# Mutating a nanobody against an MqsA family antitoxin

The target is a bacterial MqsA family antitoxin from a type II toxin-antitoxin system.

Target sequence: MSKDDNCPLCKGHMIKGTTTFTVDYEKGVIVVRHVPALVCAQCGEAWIEDEQSAKLEAFVQEAKNHARQLEVIDMAA

Starting nanobody sequence: EVQLVESGGGLVQPGGSLRLSCAASGFLVIFRYMSWVRQAPGKGLEWVSYIAQNRGRTNYADSVKGRFTISRDNSKNTLYLQMNSLRAEDTASYYCARNKSYTMEYDVWGQGTLVTVSS

Predicted starting complex, target first:
Amino acid sequence: MSKDDNCPLCKGHMIKGTTTFTVDYEKGVIVVRHVPALVCAQCGEAWIEDEQSAKLEAFVQEAKNHARQLEVIDMAA
Amino acid sequence: EVQLVESGGGLVQPGGSLRLSCAASGFLVIFRYMSWVRQAPGKGLEWVSYIAQNRGRTNYADSVKGRFTISRDNSKNTLYLQMNSLRAEDTASYYCARNKSYTMEYDVWGQGTLVTVSS
């Protein structure tokens, strides 16, 4: 059970877990599974911290640079 | 480097509509909770709305629910606030702000755009 702050949507407890990040861009879509995050135990709202967001940004930028149409990445792997 | 620039403010009659834009640079809006915050003349800051990172779930202050809609266009790295059924009490400077996390603490602010609702 997270001790940091309550969920901004429903005031449930934020706990360590994972979430799926999806972004749709002009040429395609990127799905990143098992992104470490704080996740609301009640409603599933997630917060991805800056360290993980930086990795996601790099994935998105690389996909844009290579004009990939679909990419699925698993961060737990 | 990190910058937020609001636009779209102006004078509008009660009952009218206005759309604010916030162009972000130096970071991608999809990775952040982003908020609109307003300040009426002579008053303190009032949070209006946020959009969450990733899926972009939204939340609104009770005073604007049903009238305002926050959205974002990740491909343009831009945040929007659609304001409908405007009232005199909506008169304020509207600021785009980047949340530090999922809380109501902000680390980047725009310079604001003025909305005046006047008959």
């Amino acid at each position: 059970m997270s001790k940091d702050d309550n969920c901004p949507l429903c005031k449930g407890h934020m706990i360590k877990g994972t979430t799926t990040f999806t972004v749709d861009y002009e040429k395609g879509v990127i799905v990143v599974r098992h992104v470490p995050a704080l996740v609301c135990a009640q409603c599933g709202e997630a917060w991805i911290e800056d360290e993980q967001s930086a990795k996601l940004e790099a994935f998105v930028q690389e996909a844009k640079n290579h004009a990939r149409q679909l990419e699925v990445i698993d961060m737990a792997a | 480097e990190v910058q937020l620039v609001e636009s779209g403010g102006g004078l509008v009659q009660p009952g009218g509509s206005l759309r604010l834009s916030c162009a972000a640079s130096g970071f991608l809006v999809i990775f952040r909770y982003m908020s609109w915050v307003r300040q009426a003349p002579g008053k303190g800051l009032e949070w209006v709305s946020y959009i969450a990172q990733n899926r972009g779930r939204t939340n609104y202050a009770d005073s604007v629910k049903g009238r305002f809609t926050i959205s974002r266009d990740n491909s343009k790295n831009t945040l929007y606030l659609q304001m409908n059924s405007l009232r005199a009490e909506d008169t304020a400077s509207y600021y785009c702000a980047r949340n530090k996390s999922y809380t109501m603490e902000y680390d980047v602010w725009g310079q604001g755009t003025l909305v005046t609702v006047s008959s």

All structures and binding effects here are computed rather than measured, and may be mistaken.

## 1. N54I and T103R

After N54I and T103R, the binder is predicted to lose affinity relative to the starting design, which remains the baseline. In CDR2, N54 hydrogen-bonds to the backbone of target T20 and T22. Isoleucine lies against target F21 and I48 but cannot make those bonds. R103 in CDR3 gains a salt bridge to target D4, apparently too little compensation, although neither mutation is tested alone.

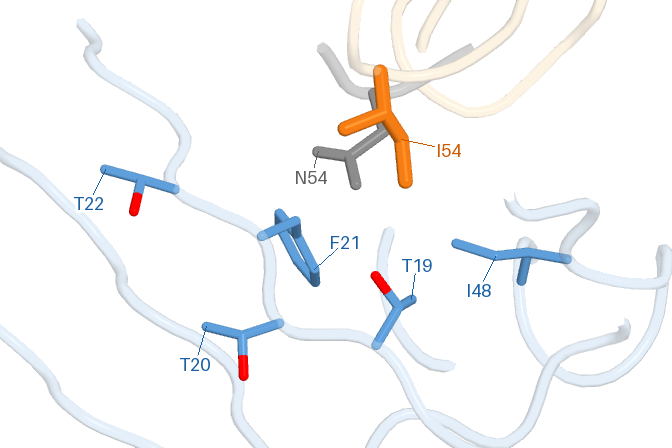
N54I, with the old side chain in gray, the new one in orange, and target T20, F21, T22 and I48 in blue. Dashes in these pictures mark polar contacts in a single prediction; the text counts only contacts that most of the models share.

## 2. Y102F

In terms of predicted binding, Y102F makes the design inferior to the baseline. This CDR3 tyrosine rests against target D5, P8, M14 and W47. Phenylalanine keeps D5 and W47 but exchanges P8 and M14 for target L38, suggesting that the hydroxyl helps position the ring.

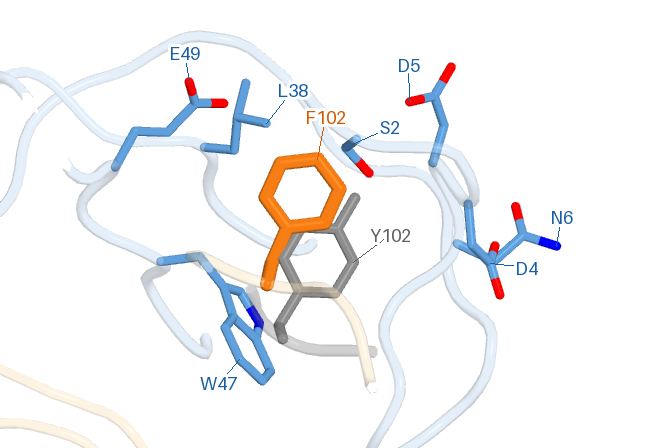
Y102F near target D5, L38 and W47.

## 3. F31D

Following F31D, the binder is expected to bind far less tightly than the baseline. F31 in CDR1 sits among target F21, S53, L56 and E57. The aspartate variant cannot be reliably placed on the target, so its contacts are unknown. Burying a negative charge beside hydrophobic residues and a glutamate is a plausible cause.

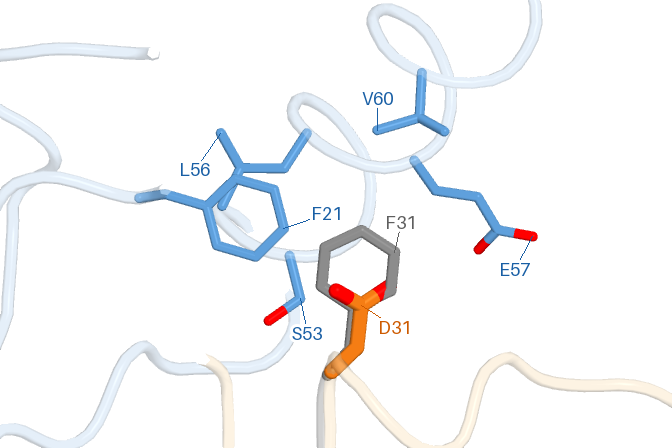
F31D overlaid on the baseline pose, with target F21, S53, L56 and E57.

## 4. S101G and Y102F

Modelled engagement of the target wanes in the S101G, Y102F variant, and the baseline stands. Glycine gives up most of the contact between binder S101 and target W47, while F102 retains target P8, M14 and W47. Binder Y50 and N59 also lose contact with target P8 and L9, respectively. Since Y102F is unfavorable alone, the glycine's share is uncertain.

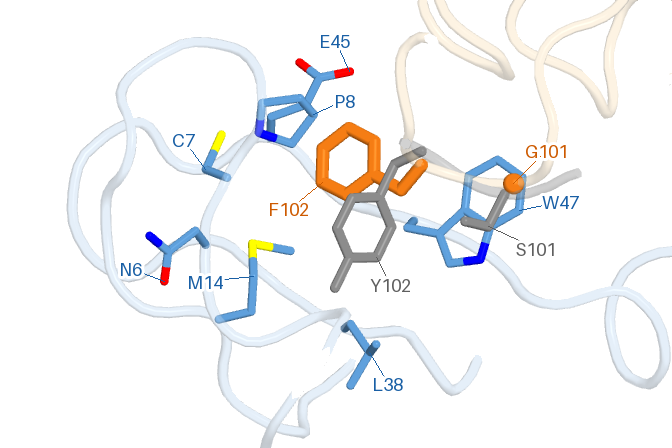
S101G and Y102F with target P8, M14 and W47.

## 5. R55N and S101R

After R55N and S101R, the binder shows a computed loss in affinity relative to the baseline. Position 55 in CDR2 only grazes the target with either side chain. Arginine at 101 meets target E49 in place of W47, and binder Y50, R57 and N59 lose contacts with target P8 or L9. The longer side chain may unsettle the fit, though its effect is not isolated.

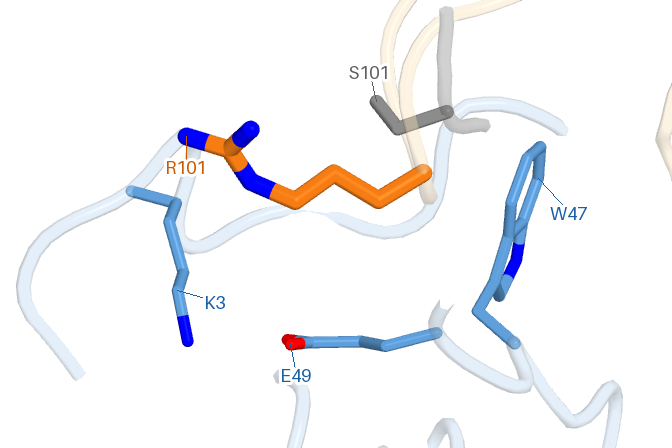
S101R with target K3, W47 and E49.

## 6. F31A

F31A is predicted to make the binder superior to the baseline, and it is carried forward. Alanine gives up target L56 but still touches F21 and E57, and its backbone now hydrogen-bonds to target S53. Nearby, binder L28 gains a backbone hydrogen bond to target E57 and contact with V60. A small, neutral residue seems to let CDR1 settle against the target helix, without the charge that aspartate brings.

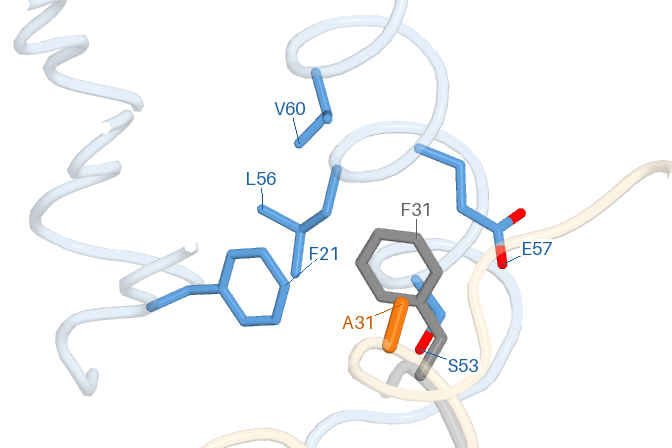
F31A beside target F21, S53, L56, E57 and V60.

## 7. F27V and R32S

Following F27V and R32S, the binder is predicted to bind much less tightly than the F31A baseline. Binder residue 27 only brushes target E57 before and after. R32, however, forms salt bridges with target D50 and E57, whereas serine makes no lasting contact. Binder S101 also loses its hydrogen bonds to target D50. Removing the positive charge opposite this acidic helix is the likelier cause.

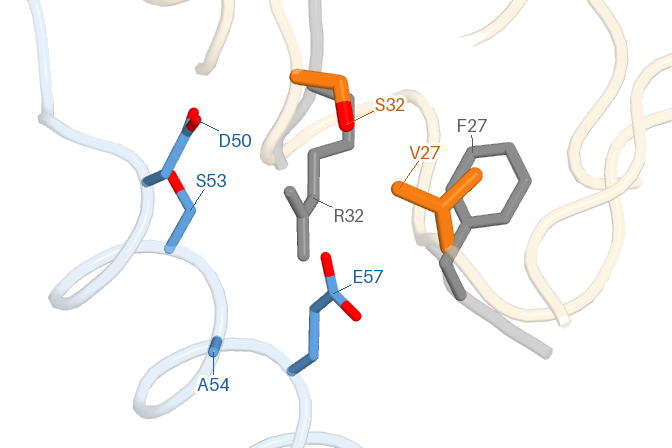
F27V and R32S facing target D50, S53 and E57.

## 8. Y50W

Predicted engagement intensifies in the Y50W variant, which becomes the baseline. In the F31A design, this CDR2 tyrosine scarcely reaches target L9. The larger indole contacts both target L9 and W47, plausibly covering more hydrophobic surface. Binder Y33 also gains a hydrogen bond to the backbone of target I48.

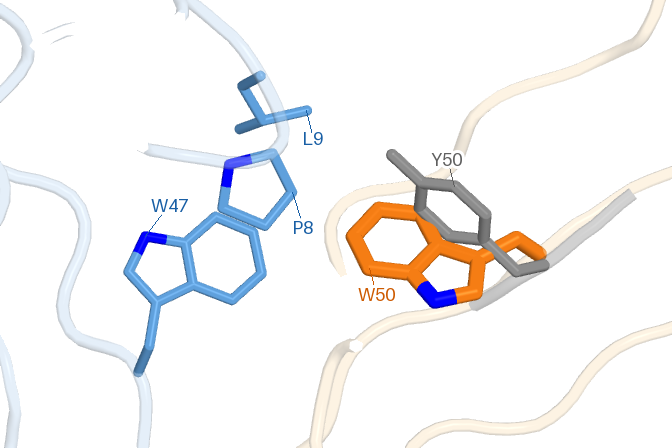
Y50W with target P8, L9 and W47.

## 9. Q53M

After Q53M, the binder is expected to show a large loss in affinity, so the baseline keeps glutamine. Q53 in CDR2 hydrogen-bonds to target S53 and the backbone of target I48. Methionine offers only nonpolar contact, with target F21 and I48. Binder I30 and A31 both lose F21, and A31 loses its bond to target S53, suggesting that methionine in this setting displaces CDR1.

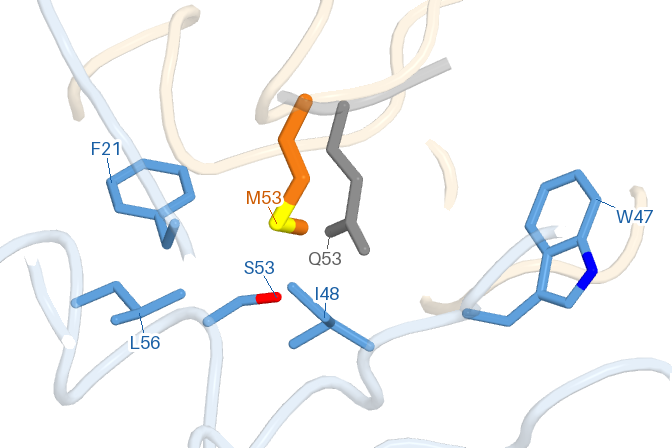
Q53M among target F21, W47, I48 and S53.

## 10. R55K

In computed binding, R55K leaves the design on par with the baseline, and it is not retained. Neither side chain holds a contact with the target, and the charge is conserved, so there is little reason to expect a change.

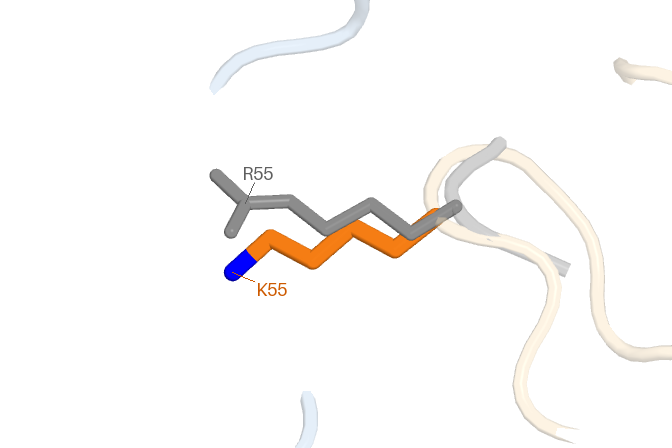
R55K, with no target residue near enough to be drawn.

## 11. W50S and Q53M

Following W50S and Q53M, the binder is predicted to bind more tightly, and both mutations join F31A in the baseline. Serine abandons the tryptophan's contacts with target L9 and W47. M53 now lies against target W47 and I48 rather than F21, and CDR1 keeps its hold on F21. Binder A52 also reaches target W47, and Y33 reaches target P8.

This design differs from design 9 only at position 50. Removing the bulky indole apparently lets methionine and its neighbors gather around target W47, so the value of one mutation depends on the other.

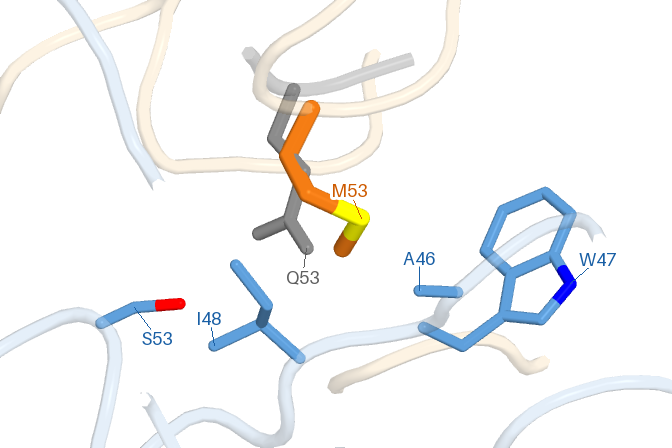
Q53M with target A46, W47, I48 and S53.

## 12. Y33G

Computed engagement by the Y33G variant wanes relative to the new baseline. Y33 in CDR1 spans target P8 and W47, while glycine hardly reaches W47. Binder N99 picks up contact with that tryptophan, but A52 loses it. The missing ring probably leaves a gap that neighbors cannot fill.

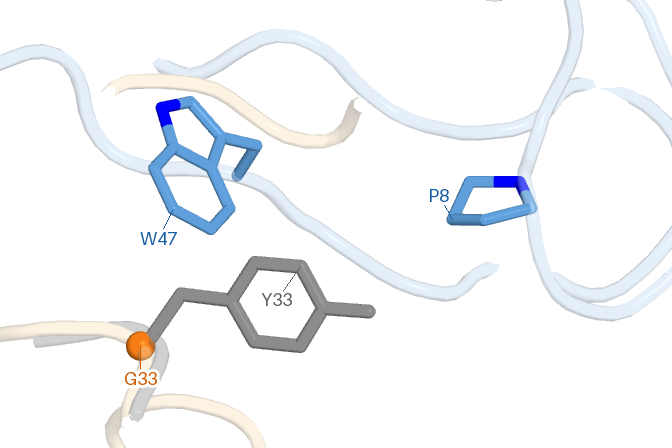
Y33G opposite target P8 and W47.

## 13. L28Y

After L28Y, the binder shows predicted parity in affinity with the baseline, which keeps leucine. Tyrosine preserves this CDR1 position's backbone hydrogen bond to target E57 and its contacts with E57 and V60. It also touches target Q61 and K64 and hydrogen-bonds to Q61. These additions bring no evident benefit, perhaps because water competes well at the interface rim.

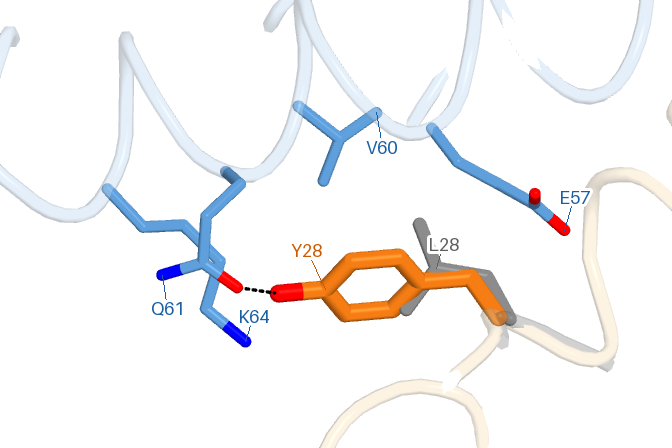
L28Y along target E57, V60, Q61 and K64.

## 14. Y33G and M53I

In modelled binding, Y33G with M53I makes the design far inferior to the baseline. Glycine again loses target P8 and most contact with W47, and isoleucine keeps target I48 but not W47. Binder R32 also loses its salt bridge to target E57. The drop exceeds that of Y33G alone, pointing to an added cost from isoleucine.

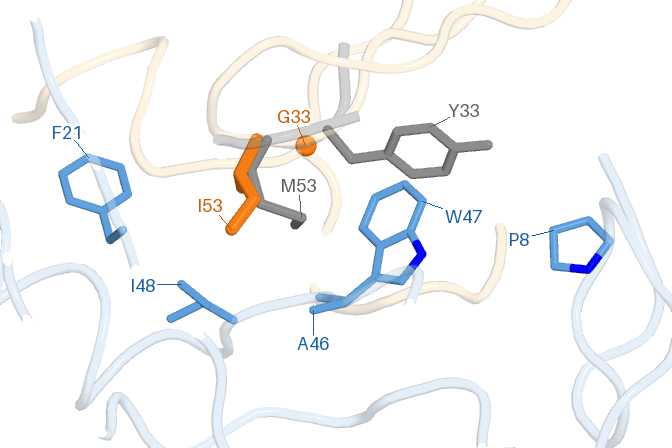
Y33G and M53I with target P8, W47 and I48.

## 15. N99A and Y102P

Following N99A and Y102P, the binder is expected to bind less tightly than the baseline. Position 99 in CDR3 has only marginal contact either way. Y102 reaches across target P8, M14, L38, W47 and E49, of which proline retains only W47. Loss of the broad aromatic surface is the likely explanation, though the mutations are not separated.

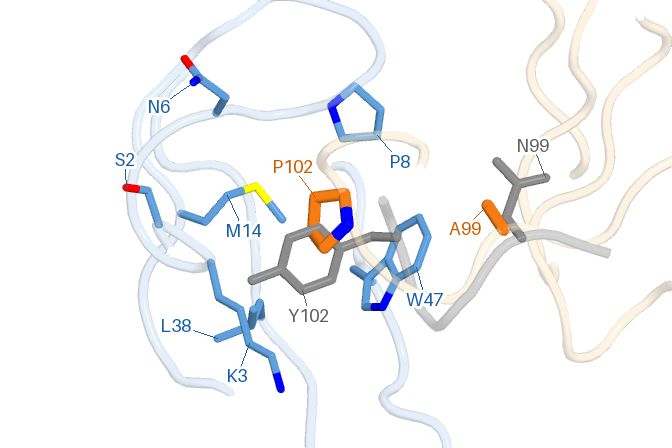
N99A and Y102P with target P8, M14, L38 and W47.

## 16. F27Y and M53I

Predicted engagement by the F27Y, M53I variant falls sharply from the baseline. Binder residue 27 still just skims target E57. Isoleucine again holds target I48 without W47, and binder L28 loses its backbone bond to target E57. Together with design 14, this suggests that a short, branched side chain cannot match methionine's flexible reach.

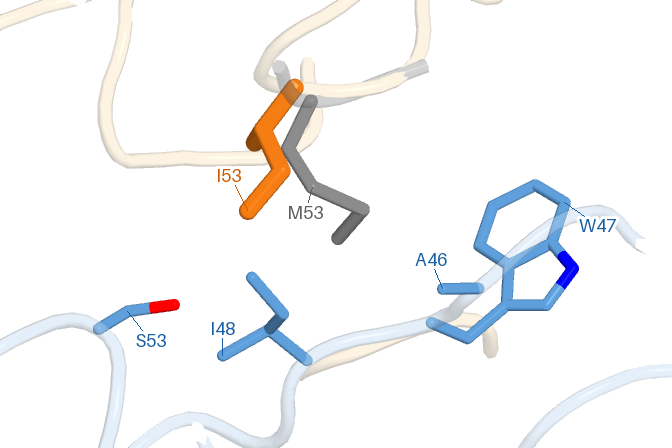
M53I beside target A46, W47, I48 and S53.

## 17. Y102W

After Y102W, computed affinity is about level with the baseline, and tyrosine stays. Tryptophan keeps the contacts with target P8, M14, L38, W47 and E49 and adds I48. The site appears to accommodate a larger aromatic ring without rewarding it.

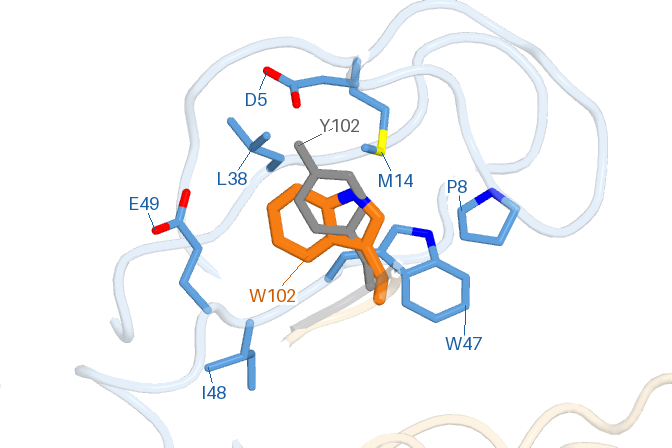
Y102W among target P8, M14, L38, W47, I48 and E49.

## 18. Y33D and Y102F

Y33D with Y102F is predicted to make the binder far inferior to the baseline. F102 keeps the tyrosine's partners and adds target K3 and I48, but D33 loses target P8 and W47. Binder M53 now touches target F21 while I30 and A31 lose it, echoing design 9. A charge facing this hydrophobic patch probably does much of the harm, although Y102F is itself unfavorable in design 2.

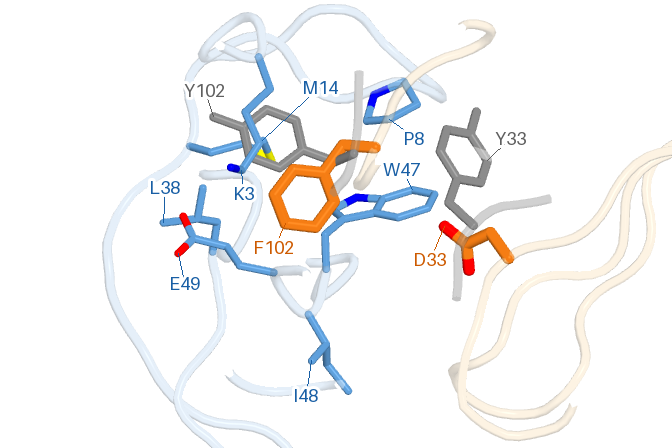
Y33D and Y102F with target K3, P8, W47 and I48.

## 19. Y33I

Following Y33I, the binder is predicted to bind less tightly, and the baseline stands. Isoleucine retains target W47 but not P8, and binder S101 loses contact with target E49 and hydrogen bonds to D50. Hydrophobicity alone seems insufficient without tyrosine's length and flat ring.

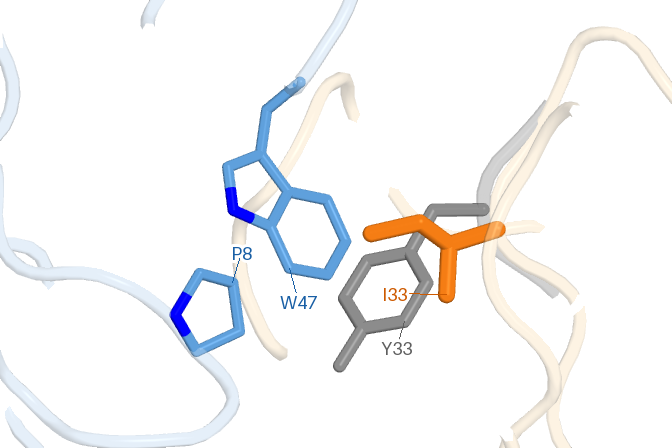
Y33I opposite target P8 and W47.

## What the target favors

The best design overall is design 11, which carries F31A, Y50S and Q53M relative to the start. It is predicted to bind far better than the starting nanobody, with a confidently modelled interface.

Final sequence: EVQLVESGGGLVQPGGSLRLSCAASGFLVIARYMSWVRQAPGKGLEWVSSIAMNRGRTNYADSVKGRFTISRDNSKNTLYLQMNSLRAEDTASYYCARNKSYTMEYDVWGQGTLVTVSS

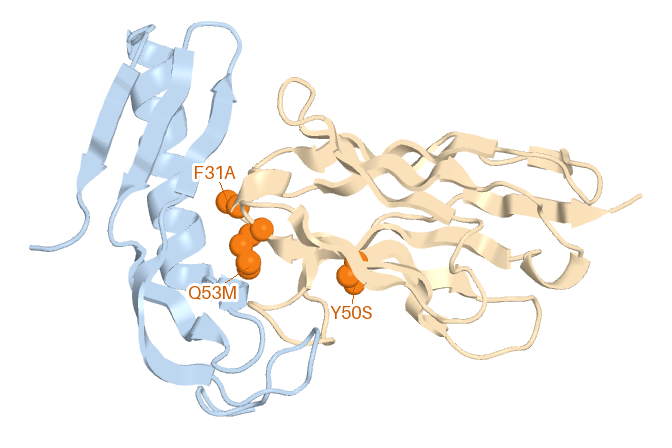
The final complex, with the target in pale blue, the binder in pale orange, and side chains that differ from the start as orange spheres.

The predictions favor a binder that surrounds target W47 with tyrosine at 33, tyrosine or tryptophan at 102, and methionine at 53. That methionine is favored with a small serine at 50 and strongly disfavored with tryptophan there.

Along the target's acidic helix, they favor a small, neutral alanine at binder position 31 and arginine at 32 to pair with target D50 and E57. Leucine and tyrosine serve about equally at 28. The best design also keeps binder I30 against target F21 and V23, N54 bonded to the backbone of target T20 and T22, and S101 bonded to target D50, although none of these is tested alone.

The predictions disfavor designs with aspartate at binder position 31 or 33, glycine or isoleucine at 33, isoleucine at 53, phenylalanine or proline at 102, or serine in place of R32. Extra contacts alone do not assure a predicted gain. What appears to matter is that the side chains around target W47 fit together while CDR1 stays seated against target F21 and the helix.